Substitutions in a minibinder against a putative phage metallopeptidase

The target is a putative phage metallopeptidase domain-containing protein from Thermoprotei, possibly a single domain of it.

Target sequence: MIKYVRSRDGEDLLRDIVIILGLDYINLDRVRVVYSYGAKSKAIARIWAVPKIVIETFNLEPLYVIELVSERFDRLSNEDKIKVMIHEILHIPYKFSGGLRAHGRKVNSREVNKLYKKYIKLKEKRI

Starting binder: NSSAEFLDLAFDLMNADETGDFGRQFFDLMRRARAHAGEDDEDEDNQFAREFADLFRRFLAKRQ

Modelled complex:
Amino acid sequence: MIKYVRSRDGEDLLRDIVIILGLDYINLDRVRVVYSYGAKSKAIARIWAVPKIVIETFNLEPLYVIELVSERFDRLSNEDKIKVMIHEILHIPYKFSGGLRAHGRKVNSREVNKLYKKYIKLKEKRI
Amino acid sequence: NSSAEFLDLAFDLMNADETGDFGRQFFDLMRRARAHAGEDDEDEDNQFAREFADLFRRFLAKRQ
């Protein structure tokens, strides 16, 4: 049976990445991170947009949940954990609209690697 | 009322439920609603909305 647990560490990492890279379109108040245990997926992470019908019915604004598949994510190096998180962030459209960007020109390993290098460079300049 | 309170309530209920049933039902509804999103079926949309509301109601009652 799958179990989900809120990931405060994952939310801290998300916040750090968003701030360091200056991703101003990401509203950190409306993104959460969970760990999943017992998932049978080969994915390391997934992103969930709260469905449009829920947003409309409860008069909400767009909301996202990033799921870290613990069995695969916990084994990663710190570099790879950052890259995985960047990859999930790239699925969030610039309008923060409640949909998800598909893999392609904007969501791929080349873009992830570019942002990771930028992140490391900017983080090394901080006191 | 805020949108962040919706997620925070869901995660509070998730943490309070030692069985894990809330979390499984919450993400199952998210998965099913995502699979449905390409269809214009107003009756199914209303059904998902009712299932989400019922999920919260049931587990809020257990918390009290």

None of these binders has been made or assayed, so every structure and binding effect here is a prediction.

F11Y is expected to reduce affinity. In the binder's first helix, F11 lies against target R6, R32, V34 and V65. Tyrosine hydrogen-bonds to target E11 and the V33 backbone but leaves V65, while binder D8 loses its salt bridge to target R6 and binder M14 leaves target Y4. The new bonds apparently do not repay that disturbance.

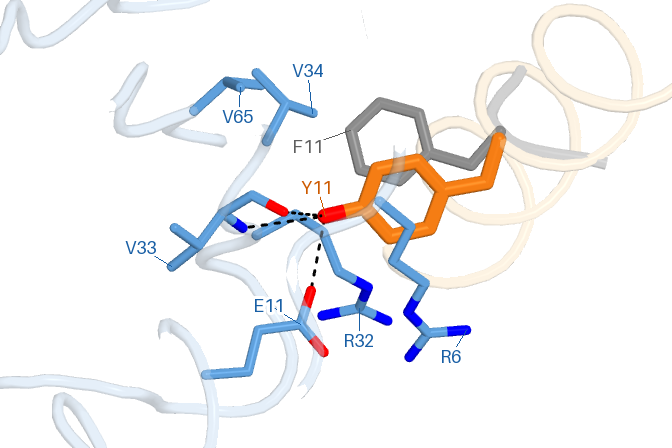
F11Y beside target R6, E11, R32, V33, V34 and V65, with the old side chain gray, the new one orange and target residues blue. Here and below, any dashes link polar atoms that lie close in one sampled model; some don't hold up in repeat predictions, and the text doesn't count them.

With F52E, predicted binding is weaker. F52, in the third helix, rests on target V54, whereas glutamate finds no stable partner. The binder shifts, gaining contacts through its other helices but losing those of D45 and A49 with target I53 and T57. A charge is probably a poor substitute on this hydrophobic surface.

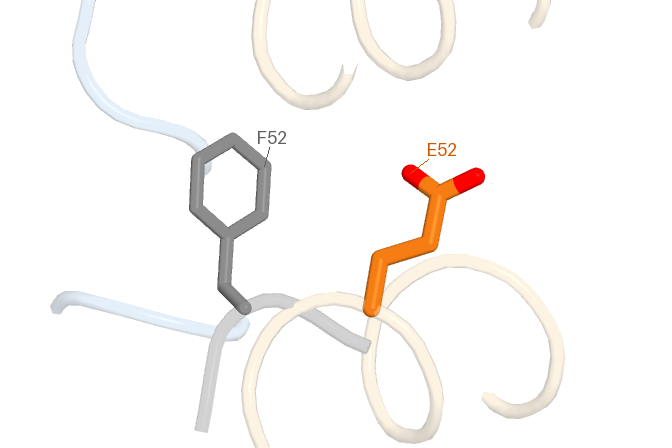
F52E, with the old binder overlaid on the new pose and no target residue near enough to draw.

The mutant R24E+A49L ranks lower. In the second helix, glutamate keeps the arginine's contact with target M1 and its hydrogen bond to the I2 backbone, but no longer packs against I2. Leucine extends position 49's reach from target T57 to I53 and V54. Either substitution could be responsible.

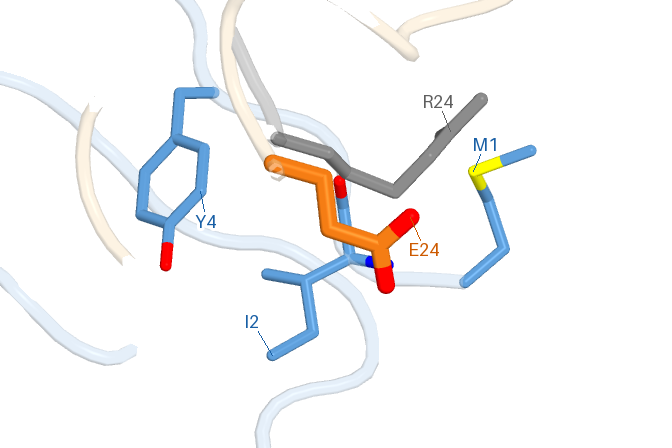
R24E near target M1, I2 and Y4.

G23A decreases predicted affinity. The second-helix glycine only grazes target Y4, and the added methyl makes firmer contact. However, binder S3 leaves target R30 and binder F27 leaves target V34, suggesting that even this much bulk unsettles the fit.

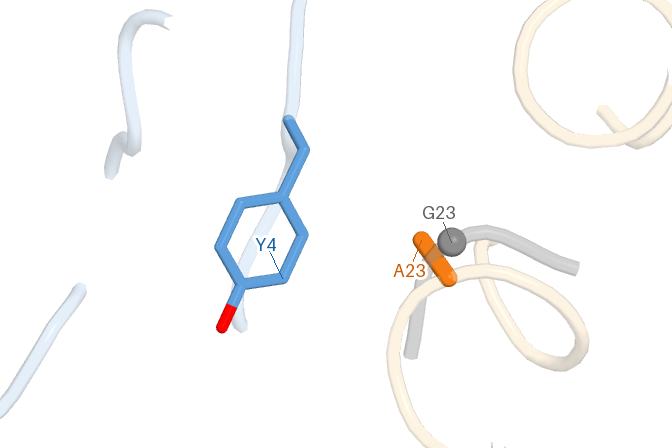
G23A next to target Y4.

Predicted binding is far weaker for R24K+F27V. In the incumbent, R24 holds target M1 and I2, while F27 spans target Y4, V34, W48 and V65. The mutant cannot be placed reliably, so its contacts are unknown. Valine seems too small to replace that ring, although the lysine may contribute.

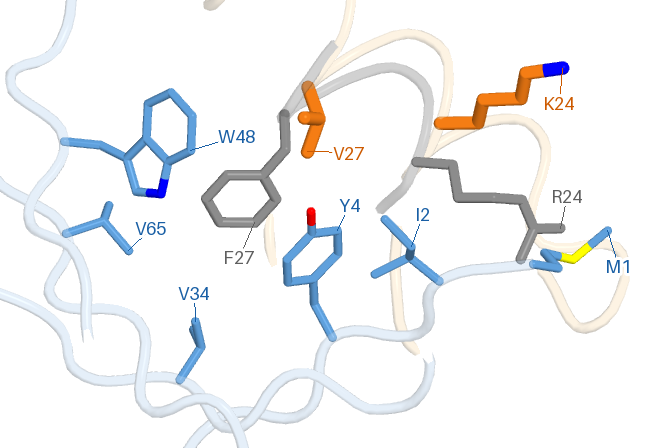
R24K+F27V with target M1, I2, Y4, V34, W48 and V65.

R34N is expected to enhance affinity and becomes the incumbent. The second-helix arginine lay against target W48. Asparagine instead hydrogen-bonds to the backbone of target A49 and touches P51. A short amide probably suits this strand end because it can meet the main chain without immobilizing a long, flexible side chain.

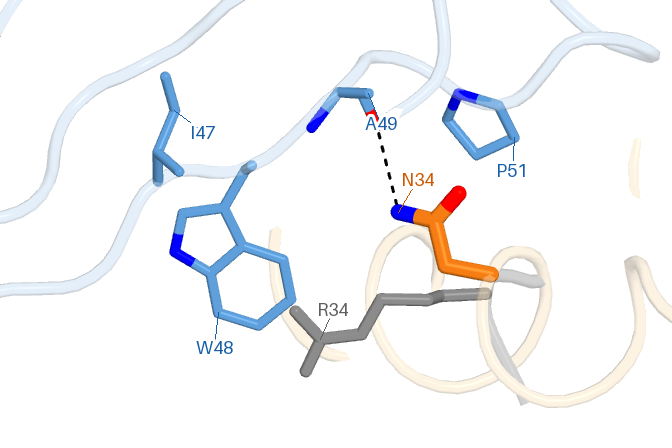
R34N beside target I47, W48, A49 and P51.

For L7A, predicted affinity decreases. The first-helix leucine touches target R32 and L63, and alanine retains only R32. New hydrogen bonds, from the binder's A4 backbone to target R32 and from binder N15 to the target's R6 backbone, seem not to offset the lost hydrophobic contact.

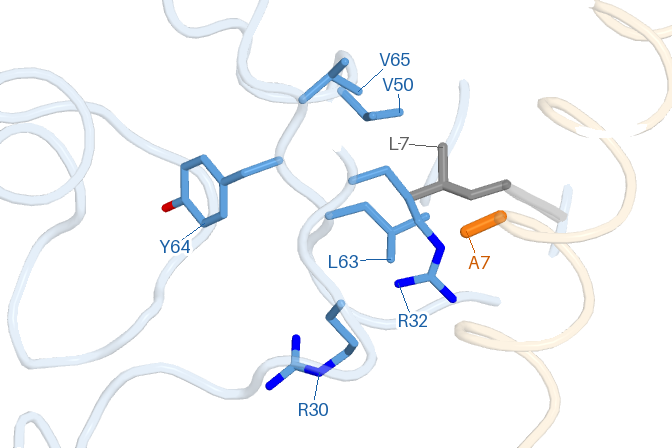
L7A among target R30, R32, V50, L63, Y64 and V65.

F11M+A49S ranks higher, and both substitutions are carried forward. Methionine keeps the phenylalanine's contacts with target R6, R32 and V34 while giving up V65. Binder L7 now also reaches target R30 and V31, and binder M14 reaches V34. Serine preserves the alanine's contact with target T57 and adds a hydrogen bond to it. A flexible residue 11 may let the first helix settle better, and a small hydroxyl suits threonine, but their contributions cannot be separated.

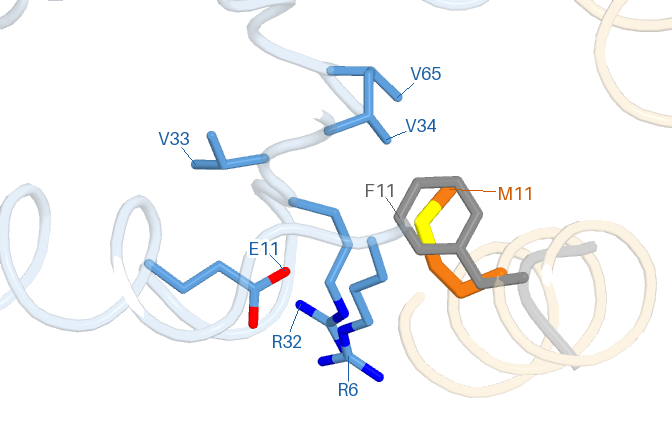
F11M with target R6, E11, R32, V33, V34 and V65.

M30F weakens predicted binding. The second-helix methionine fits against target W48, V50 and P51. Phenylalanine keeps these and adds A49, but binder N34 loses both its backbone hydrogen bond to A49 and its contact with P51, and binder M14 leaves target V34. The rigid ring plausibly crowds out the asparagine one turn away.

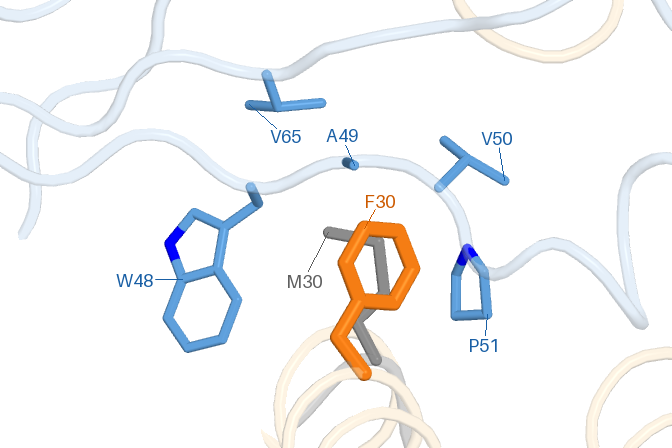
M30F against target W48, A49, V50, P51 and V65.

Predicted affinity decreases sharply with M11W+N15I. In the incumbent, M11 sits against target R6, R32 and V34, and N15 hydrogen-bonds to the R6 backbone. No dependable arrangement emerges for the mutant. Tryptophan may be too large, and an isoleucine side chain cannot hydrogen-bond, so either could be at fault.

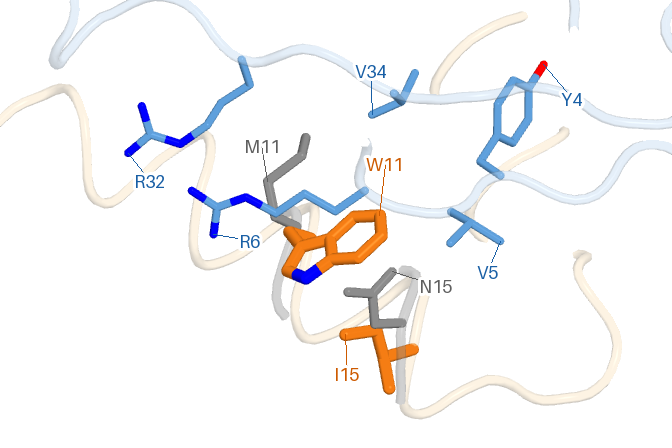
M11W+N15I near target Y4, V5, R6, R32 and V34.

D8E+F27L ranks far lower. Glutamate preserves the first-helix aspartate's salt bridges to target R6 and R32 and also lies along R32. Leucine keeps the phenylalanine's contacts with target Y4 and W48 but falls short of V34 and V65. That loss is the likelier cause, consistent with the earlier valine mutant, though position 27 has not been changed alone.

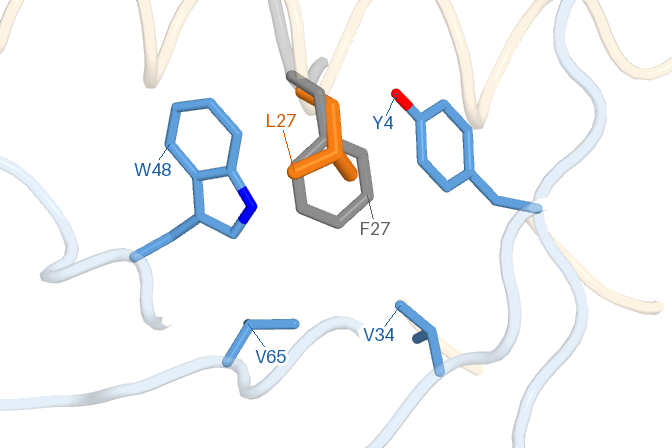
F27L with target Y4, V34, W48 and V65.

Predicted binding is stronger with M14I+A53Q, which takes over as the incumbent. In the first helix, isoleucine keeps the methionine's contacts with target Y4 and V5 but drops V34. In the third, alanine scarcely reached target F58, whereas glutamine lies against both T57 and F58, and binder F48 now meets target I53. Fuller coverage of this target helix could explain the gain, but neither substitution is isolated.

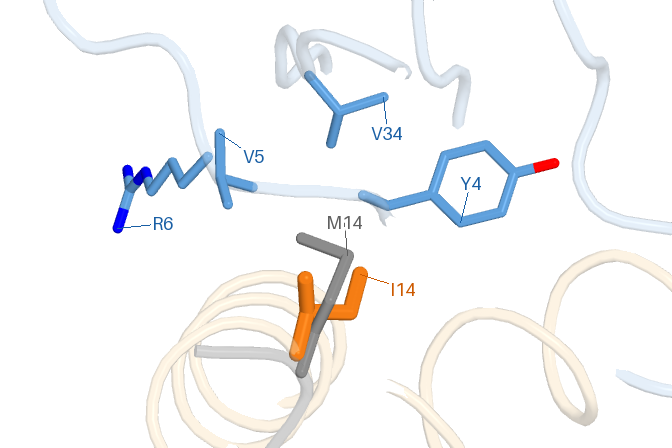
M14I beside target Y4, V5, R6 and V34.

N15D leaves predicted affinity about the same, and the incumbent stays. Aspartate makes the same hydrogen bond to the target's R6 backbone as asparagine, suggesting that a short acceptor serves here with or without charge.

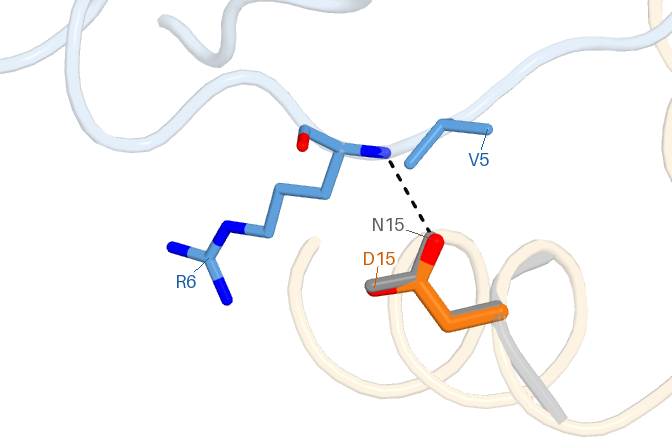
N15D next to target V5 and R6.

N15D+D43E ranks about level with the incumbent and is not kept. Position 15 again holds the target's R6 backbone, while position 43, in the third helix, has no lasting target contact as either acid.

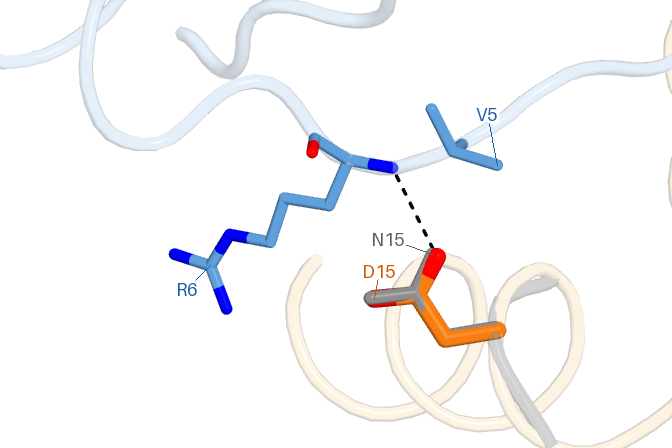
N15D, from the paired mutant, with target V5 and R6.

For D21E+D43E, predicted binding is essentially unchanged, so the incumbent remains. Neither position, in the second and third helices respectively, engages the target steadily before or after, which probably explains why lengthening the acids matters so little.

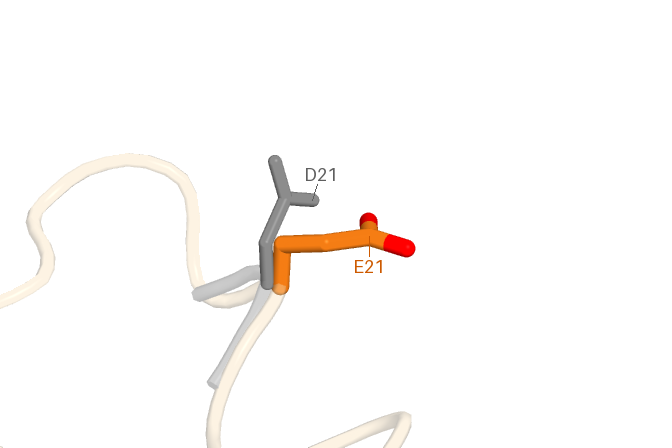
D21E, with no target residue within drawing range.

A4D+N34A is expected to reduce affinity. The first-helix A4 touches target D29, and aspartate there brings negative charges together. Alanine at 34 gives up the asparagine's hydrogen bond to the target's A49 backbone and only brushes P51. Both look unfavorable, though their shares are unknown.

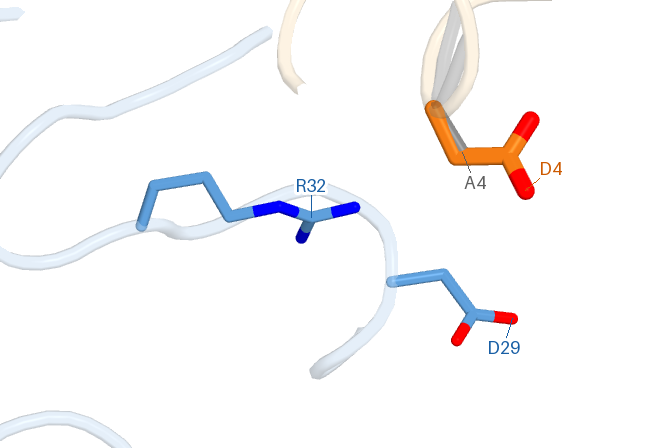
A4D near target D29 and R32.

The best design overall carries F11M+M14I+R34N+A49S+A53Q. It ranks far higher than the starting binder, and its interface is predicted with confidence.

Final binder: NSSAEFLDLAMDLINADETGDFGRQFFDLMRRANAHAGEDDEDEDNQFSREFQDLFRRFLAKRQ

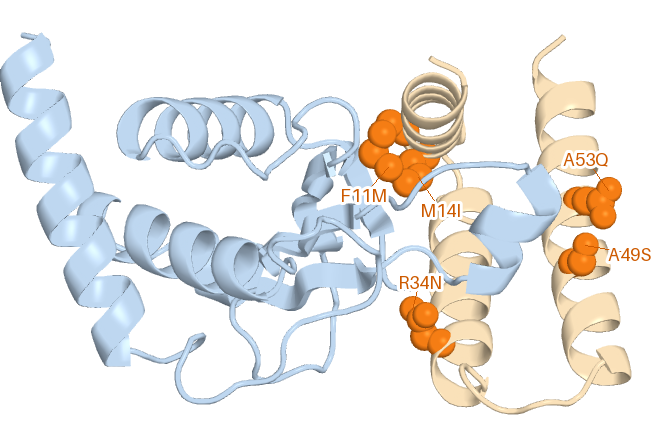
The final complex, with the target pale blue, the binder pale orange and side chains that differ from the start as orange spheres.

Against this target, the predictions favor hydrophobic side chains of well-matched size: binder F27 across target Y4, V34, W48 and V65, L7 against target L63, M30 against W48, V50 and P51, and F52 against V54 and F58. Binder M11, I14, S49 and Q53 belong to improving pairs, with the first two on the target's strands and the others on its helix around T57. The favored polar residues are asparagine at binder 34 for the target's A49 backbone and asparagine or aspartate at 15 for the R6 backbone. The best design also retains binder D8 between target R6 and R32, and binder R24 at target I2.

The predictions disfavor tyrosine at binder position 11, a ring at 30, alanine at 7 or 23, and glutamate at 52. On the less certain evidence of paired substitutions, they also argue against shrinking F27, tryptophan at 11, and an acid at 4 facing target D29. Added contacts do not ensure stronger predicted binding, especially when they cost neighboring residues their own.